# Editing a nanobody against an M15C peptidase domain protein

The target is a protein containing a peptidase M15C domain, and the binder is a nanobody, a single antibody domain with three binding loops, CDR1 to CDR3.

Target sequence: MYKFSNRSLNNLKGVDMKLVDLMTEVLQKSPYDFGIAEGLRTIEKQKEYVRTGKSQTMNSYHLKGKAVDIKVYKDGEVTWDLKYYKEIADLVKRIAAEKGLKITWGGDWKTLVDGPHFQIEK

Starting nanobody: EVQLVESGGGLVQPGGSLTLSCAASGSTSSIYYMAWYRQAPGKKRELVAGINPWGAPNYMDSVKGRFTISRDNAKNSVYLQMNSLRAEDTAVYYCAAGDQPDGTIDYWGQGTLVTVSS

Computed backbone of the complex, before any changes:
Amino acid sequence: MYKFSNRSLNNLKGVDMKLVDLMTEVLQKSPYDFGIAEGLRTIEKQKEYVRTGKSQTMNSYHLKGKAVDIKVYKDGEVTWDLKYYKEIADLVKRIAAEKGLKITWGGDWKTLVDGPHFQIEK
Amino acid sequence: EVQLVESGGGLVQPGGSLTLSCAASGSTSSIYYMAWYRQAPGKKRELVAGINPWGAPNYMDSVKGRFTISRDNAKNSVYLQMNSLRAEDTAVYYCAAGDQPDGTIDYWGQGTLVTVSS
């Protein structure tokens, strides 16, 4: 059973508590360890994303504490292979449905696919 | 440890095209973001384009529509197709990579010179 590191707990500061509770339960039931790489994003960081083309809008869920990016570990090493993110995303969606939460996964996006990204819609 | 090796730089006329390549070696499984930066003489190194593991690119406004970044994860390589080159594109081009989703750069190549001469 996996638990969030101190780094992940720090990155969850300012994130919507329903999203924090969801991802905590997901981690406890996950077949792979993962951490939180980013949660609440500053306006300054979002402006840089827009300037560099990483985002097309100043209207990011990260600015509101309604999104997290995860980093998945496979056999003790970081992986960005989308299949692991999809396995975790399927678990996120199932547990979110049980809790009555609506979650969007960036891996489902047709443009600018973002496998680490989860956001709560409410 | 990650090492990045660029190739494909050279001299090209305005309006011409050039393809840059970069191969990553070492502990490459952690690499999230791959990118091209450039530095003209007397100027700050600046981002040109980047790309995530699933092919989602980002471009600086000055190169949009002229440059295309692509990535081959099987070869641990990133490419920059540069079309409609201008004198102001003259710079040393650096391959860059990082382990973080936010695009923080952890590794740099040695650079390859692109000269666009009229």

Residues are numbered sequentially along each chain, without an antibody numbering scheme. The site on the target includes loops bearing Trp80, Leu112 and Val113, strands bearing Ala37 and Lys71, and a helix bearing Lys45, Tyr49 and Thr52. However plausible they look, all structures and binding effects here are computed, not measured. Each design is compared with the parent sequence, the best one up to that point.

## Trp54 to Gln, Gln100 to Glu and Gly103 to Tyr

In CDR2, Trp54 lies against the target's Trp80, Leu82 and Val113 through Pro116. In CDR3, Gln100 hydrogen-bonds to target Lys71, and Gly103 grazes target Lys54. What happens when they become Gln, Glu and Tyr, respectively?

The combination is predicted to boost binding and becomes the parent sequence. Gln54 hydrogen-bonds to the target backbone at Trp80 and Gly115, Glu100 forms salt bridges with target Arg7 and Lys71, and Tyr103 rests on target Tyr49 and Lys54. Charge pairing and added packing may both help, but no single edit can take the credit.

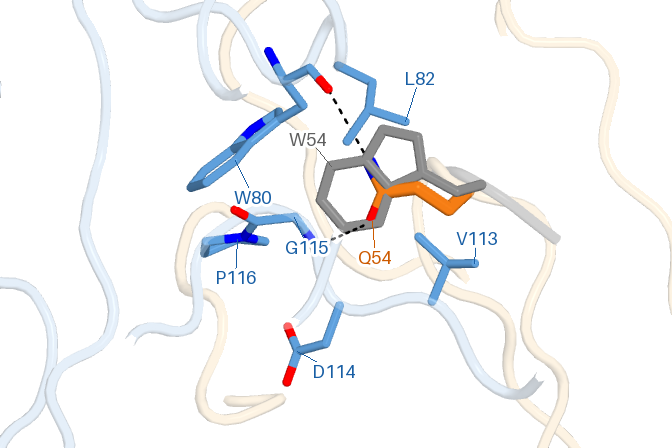
Trp54 to Gln, with the old side chain gray, the new one orange, and target residues including Trp80, Leu82 and Val113 blue. Here and below, any dashes link polar atoms that lie close in one sampled model; the discussion ignores those that don't recur across predictions.

## Asn58 to Tyr

Asn58 in CDR2 hydrogen-bonds to the backbone of target Thr52 and touches the adjoining Gly53 and Lys54. How does tyrosine fare here?

The modelled interaction gets weaker, so Asn58 stays. Tyr58 keeps the hydrogen bond but trades packing against target Lys54 for Thr52, which loses contact with nanobody Met60. The ring may be too bulky for this turn.

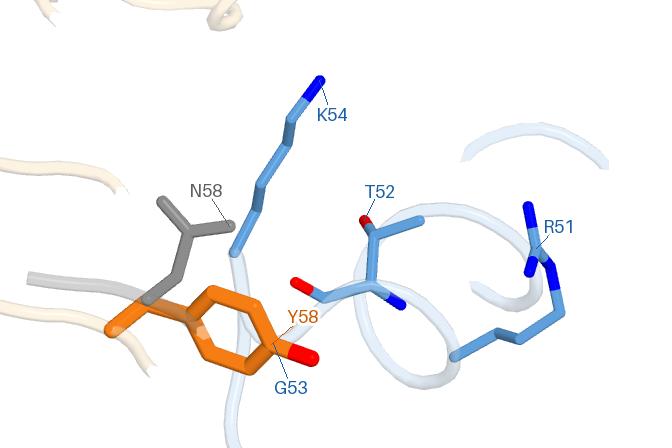
Asn58 to Tyr beside target Arg51, Thr52, Gly53 and Lys54.

## Ser30 to Thr, Ile31 to Met and Tyr103 to Arg

Ser30 and Ile31 in CDR1 hydrogen-bond through their backbones to target Trp80, while Tyr103 contacts target Tyr49 and Lys54. What do Thr, Met and Arg do in their places?

Together they are predicted to be severely damaging and are dropped. No reliable bound arrangement emerges, so contacts cannot show which edit is responsible.

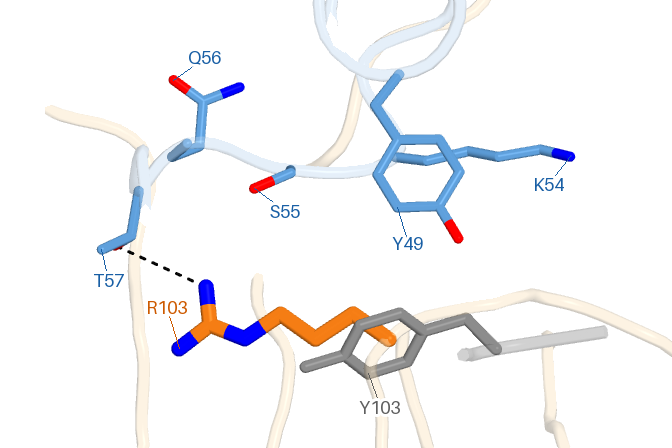
Tyr103 to Arg near target Tyr49 and Lys54 through Thr57.

## Pro53 to Ile

Pro53 in CDR2 sits against target Trp80. Does exchanging its ring for isoleucine matter?

The edit is predicted to be neutral and is not carried forward. Ile53 still meets Trp80, suggesting that another nonpolar side chain can serve. Nanobody Asn52 and Gln54 lose their hydrogen bonds to the target backbone, and the contacts do not explain why this costs so little.

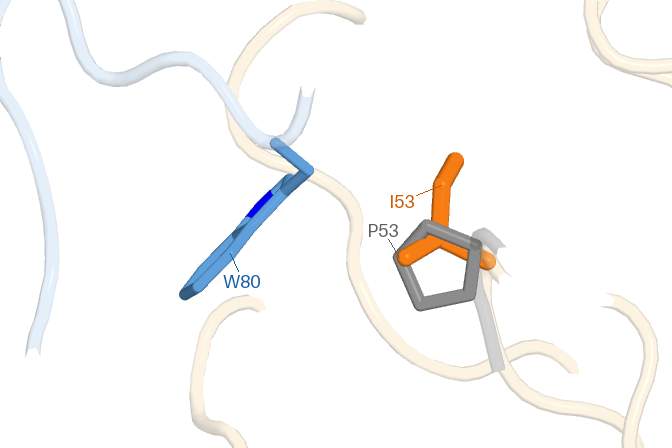
Pro53 to Ile beside target Trp80.

## Ile31 to Asp

Ile31 reaches target Trp80 through a backbone hydrogen bond. Can its side chain be swapped for aspartate?

The swap is computed to be highly unfavorable, leaving no trustworthy complex, and Ile31 is kept. Isoleucine may hold CDR1 in the shape that presents its backbone, a job poorly suited to a short, charged group.

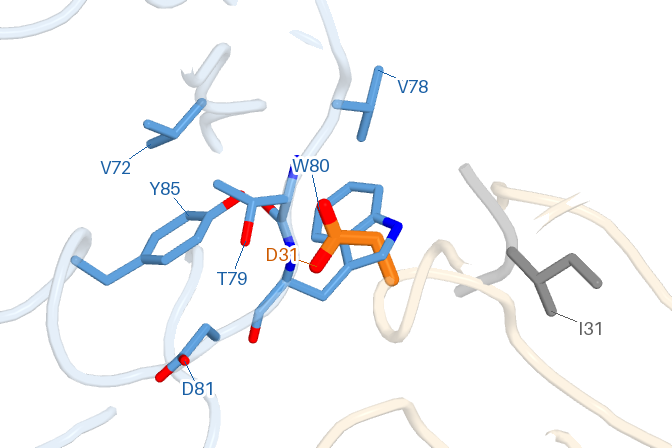
Ile31 to Asp, overlaid on the parent's pose, near target Val78, Thr79 and Trp80.

## Pro101 to Phe

Pro101 in CDR3 nestles against target Ala37 and Trp80. What does the larger ring of phenylalanine bring?

It is predicted to diminish binding sharply and is rejected. The nanobody has no dependable placement, perhaps because the space is too small or the loop needs proline's rigidity.

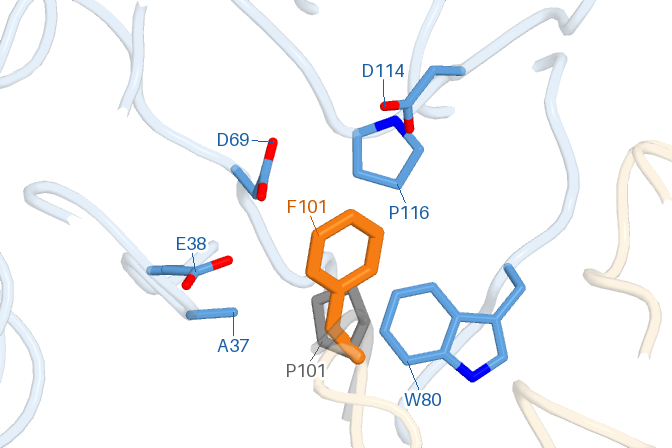
Pro101 to Phe among target Ala37, Asp69, Trp80 and Pro116.

## Ile31 to Phe, Tyr32 to Asp and Pro101 to Leu

Ile31, Tyr32 and Pro101 all contact target Trp80, with Tyr32 also touching target Pro116, and Pro101 target Ala37. How does a design with Phe, Asp and Leu at these positions compare?

The modelled interaction gets far weaker, with no convincing complex, and the parent sequence stands. Disturbing three neighbors of Trp80 could dismantle the packing around it, though their separate effects are unknown.

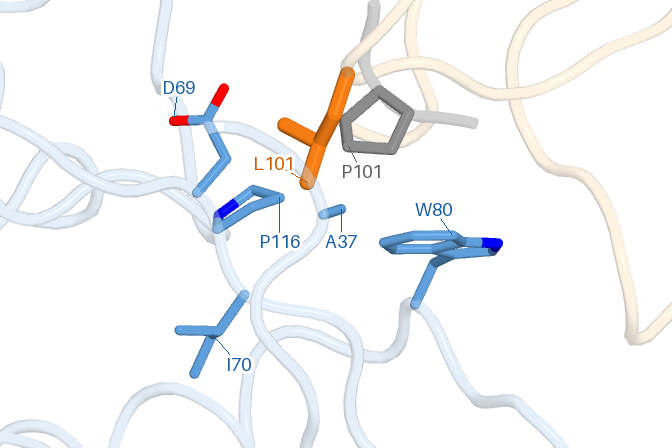
Pro101 to Leu, overlaid on the parent's pose, near target Ala37, Trp80 and Pro116.

## Pro53 to Met, Asn58 to His and Glu100 to Gln

Pro53 touches target Trp80, Asn58 bonds to the target backbone at Thr52, and Glu100 pairs with target Arg7 and Lys71. What follows from substituting Met, His and Gln?

This set is predicted to be strongly deleterious and is discarded. Its binding geometry is unresolved. Losing the negative charge may contribute, but the starting design formed a modelled interface with Gln100, so the other edits may matter too.

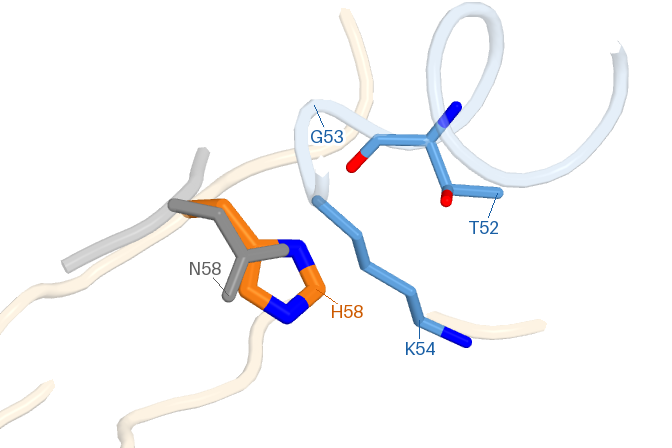
Asn58 to His beside target Thr52, Gly53 and Lys54.

## Ile31 to Thr

Threonine branches like isoleucine but is smaller and polar. Can it stand in for Ile31, whose backbone bonds to target Trp80?

The edit is predicted to be very damaging, and isoleucine remains. As with aspartate, no credible complex results, which suggests that the loop depends on this side chain's nonpolar bulk.

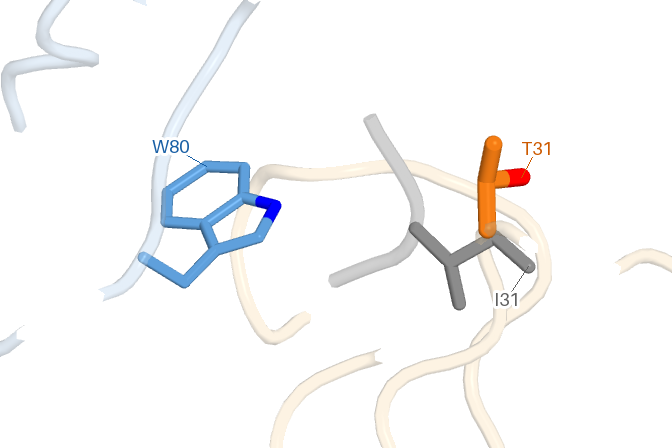
Ile31 to Thr beside target Trp80.

## Asn52 to Asp

Asn52 in CDR2 hydrogen-bonds to the backbone of target Val113. What changes with aspartate, which has nearly the same shape?

Predicted binding diminishes greatly, with no well-defined complex, so Asn52 is retained. Asparagine can donate a hydrogen bond, whereas charged aspartate cannot and would repel a backbone carbonyl. That is a likely explanation.

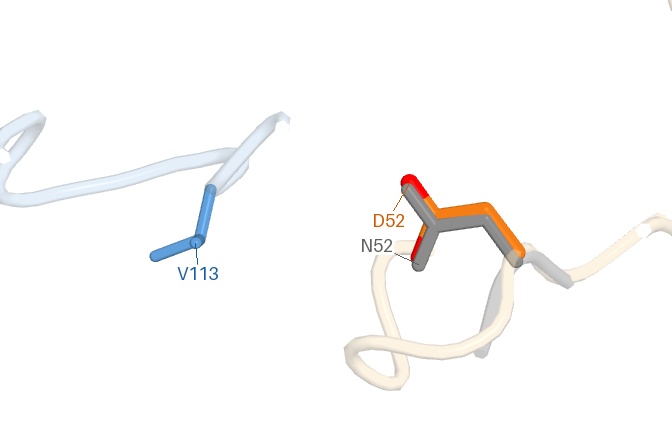
Asn52 to Asp, overlaid on the parent's pose, beside target Val113.

## Asn58 to Glu

Asn58 fits along the target's Thr52, Gly53 and Lys54. Does glutamate, longer and negatively charged, suit a spot beside a lysine?

The edit is computed to be unfavorable and is set aside. Glu58 only brushes Gly53 and Lys54, forming no salt bridge and losing the hydrogen bond. Nanobody Met60 and Asp99 also lose target contacts. Taken with the tyrosine result, this suggests that asparagine's compact fit is what counts.

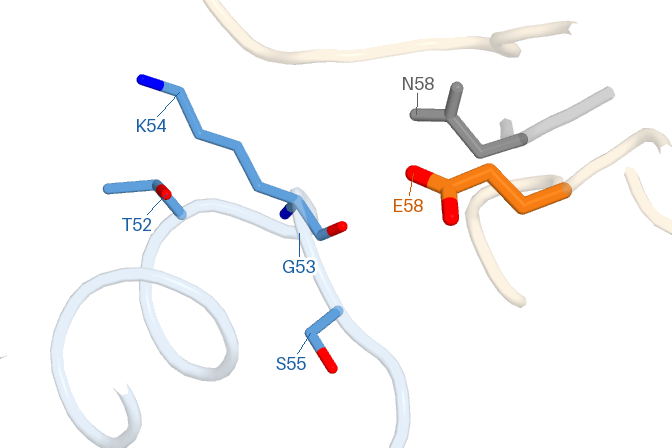
Asn58 to Glu beside target Thr52 through Ser55.

## Tyr103 to Gln

Tyr103 leans on target Tyr49 and Lys54. What is the effect of trading its ring for glutamine's flexible amide?

The modelled interaction gets stronger, and this design becomes the parent sequence. Gln103 keeps both contacts and adds a hydrogen bond to target Thr52, while nanobody Met60 reaches target Arg51. These gains apparently outweigh contacts lost by nanobody Ser29, Tyr33 and Asp102.

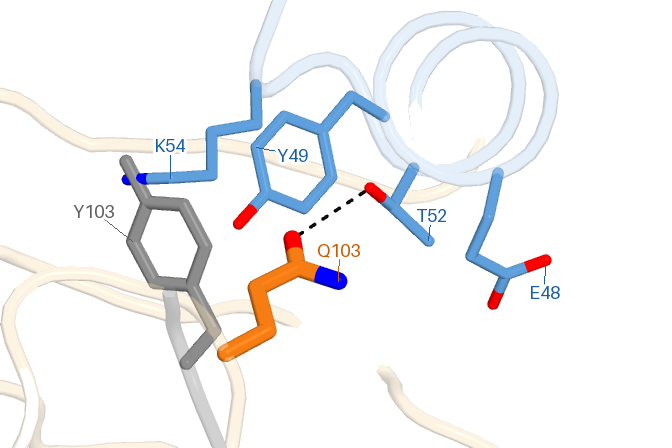
Tyr103 to Gln among target Glu48, Tyr49, Thr52 and Lys54.

## Ser29 to Thr

Ser29 in CDR1 now only skims target Glu77, Val78 and Trp80. Does threonine's extra methyl group make a difference?

It is predicted to be tolerated without a clear gain, so Ser29 stays. Thr29 makes the same glancing contacts, and the methyl probably finds little to press against.

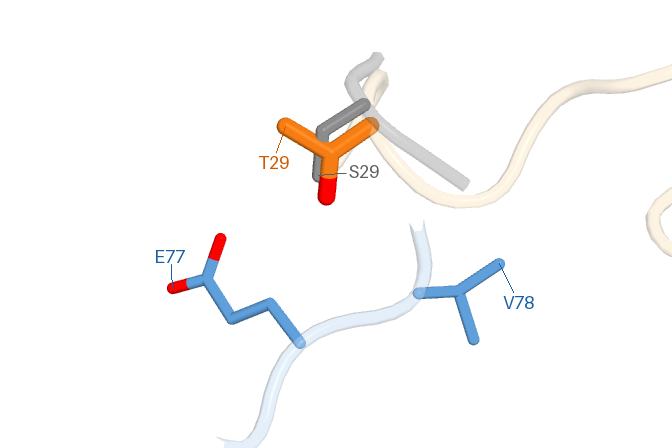
Ser29 to Thr near target Glu77 and Val78.

## Pro53 to Trp, Glu100 to Tyr and Pro101 to Val

Both prolines touch target Trp80, Pro101 also meets target Ala37 and Pro116, and Glu100 bridges target Arg7 and Lys71. How does the site receive Trp53, Tyr100 and Val101?

The trio is computed to be deeply unfavorable and is not kept. No clear binding mode remains. Crowding around Trp80 and removal of the salt bridges are both possible causes.

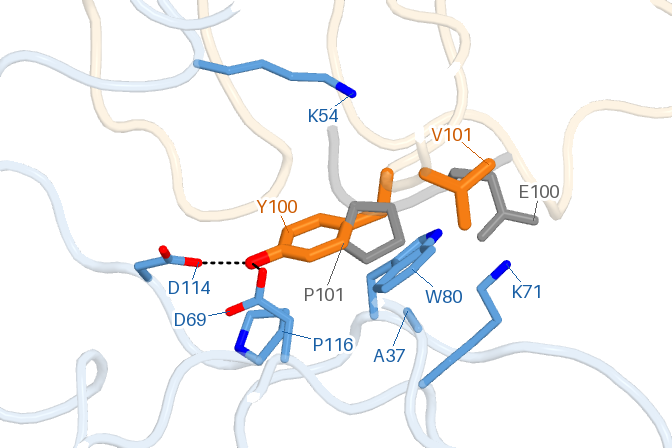
Glu100 to Tyr and Pro101 to Val near target Ala37, Lys71 and Trp80.

## Ser29 to Phe, Ala56 to Tyr and Glu100 to Tyr

Ser29 lies loosely by target Glu77, Ala56 in CDR2 touches target Leu112, and Glu100 pairs with target Arg7 and Lys71. What if Phe replaces the first and Tyr the other two?

This design is predicted to be highly deleterious and is dropped. It cannot be placed reliably on the target. It shares Tyr100 with the previous design, making the lost charge a suspect, although either other ring could interfere.

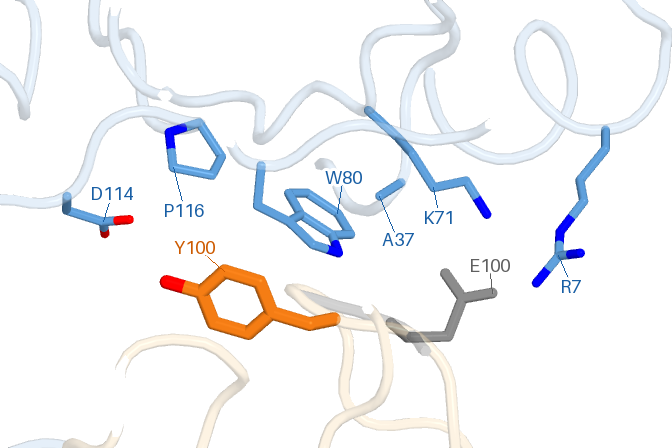
Glu100 to Tyr near target Arg7, Lys71 and Trp80.

## Ala56 to Val

Ala56 offers a single methyl group to target Leu112. How does the branched side chain of valine compare?

Valine is predicted to be beneficial and joins the parent sequence. It contacts both Leu112 and Val113 on the target. Covering more of this nonpolar patch probably outweighs the loss of nanobody Gln54's hydrogen bond to target Gly115.

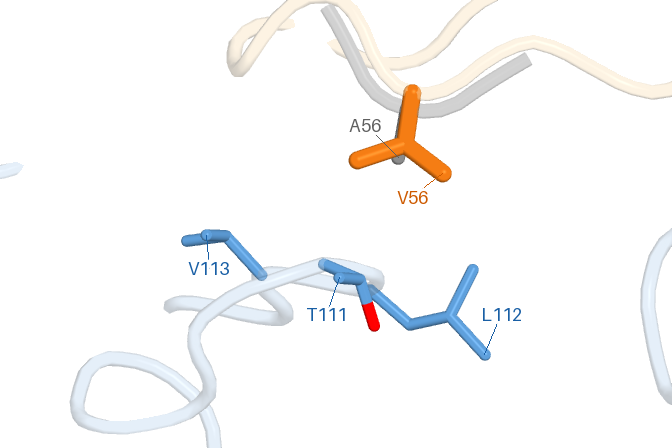
Ala56 to Val beside target Thr111, Leu112 and Val113.

## Glu100 to Arg

Glu100 forms salt bridges with target Arg7 and Lys71. What happens with arginine in its place?

The modelled interaction gets much weaker, and glutamate stays. Arg100 makes no lasting contact with the target, most likely because the two positive residues repel it.

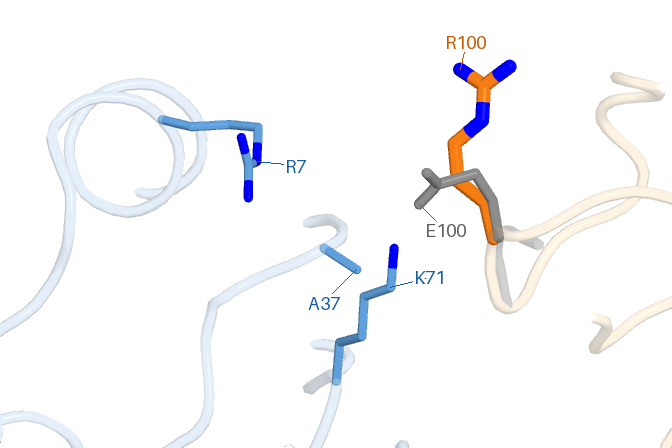
Glu100 to Arg near target Arg7, Ala37 and Lys71.

## What this target wants from a binder

The best design carries Trp54 to Gln, Ala56 to Val, Gln100 to Glu and Gly103 to Gln, which together are predicted to boost binding greatly over the start.

Its sequence: EVQLVESGGGLVQPGGSLTLSCAASGSTSSIYYMAWYRQAPGKKRELVAGINPQGVPNYMDSVKGRFTISRDNAKNSVYLQMNSLRAEDTAVYYCAAGDEPDQTIDYWGQGTLVTVSS

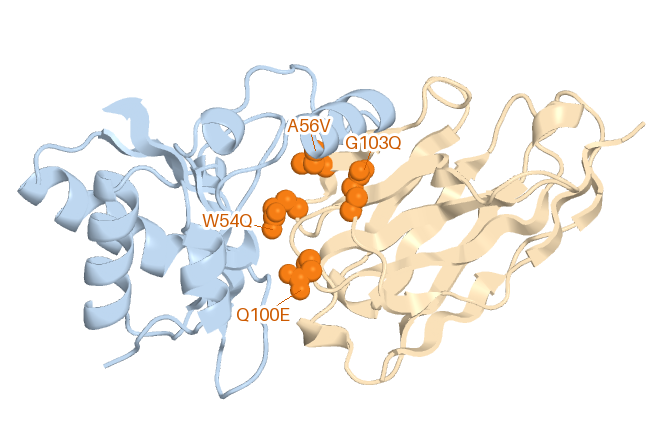
The whole final complex, with the target pale blue, the nanobody pale orange, and side chains that differ from the start as orange spheres.

The predictions favor a binder that surrounds target Trp80, here with Tyr32, Pro53, Pro101 and the CDR1 backbone, probably supported by Ile31. They favor acidic side chains facing the target's positive ones: Glu100 against Arg7 and Lys71, and Asp102 against Lys45. Neutral amides suit binder positions 52, 58 and 103, which hydrogen-bond to target Val113 or Thr52. A modest nonpolar side chain at position 56 covers target Leu112 and Val113, while nearby Gln54 rests on target Leu82 and Val113.

Binder positions 29 and 53 allow some latitude, accepting Thr and Ile, respectively. The predictions argue against small polar residues at 31, acids at 52 or 58, aromatic rings at 58 or 101, and a positive charge at 100.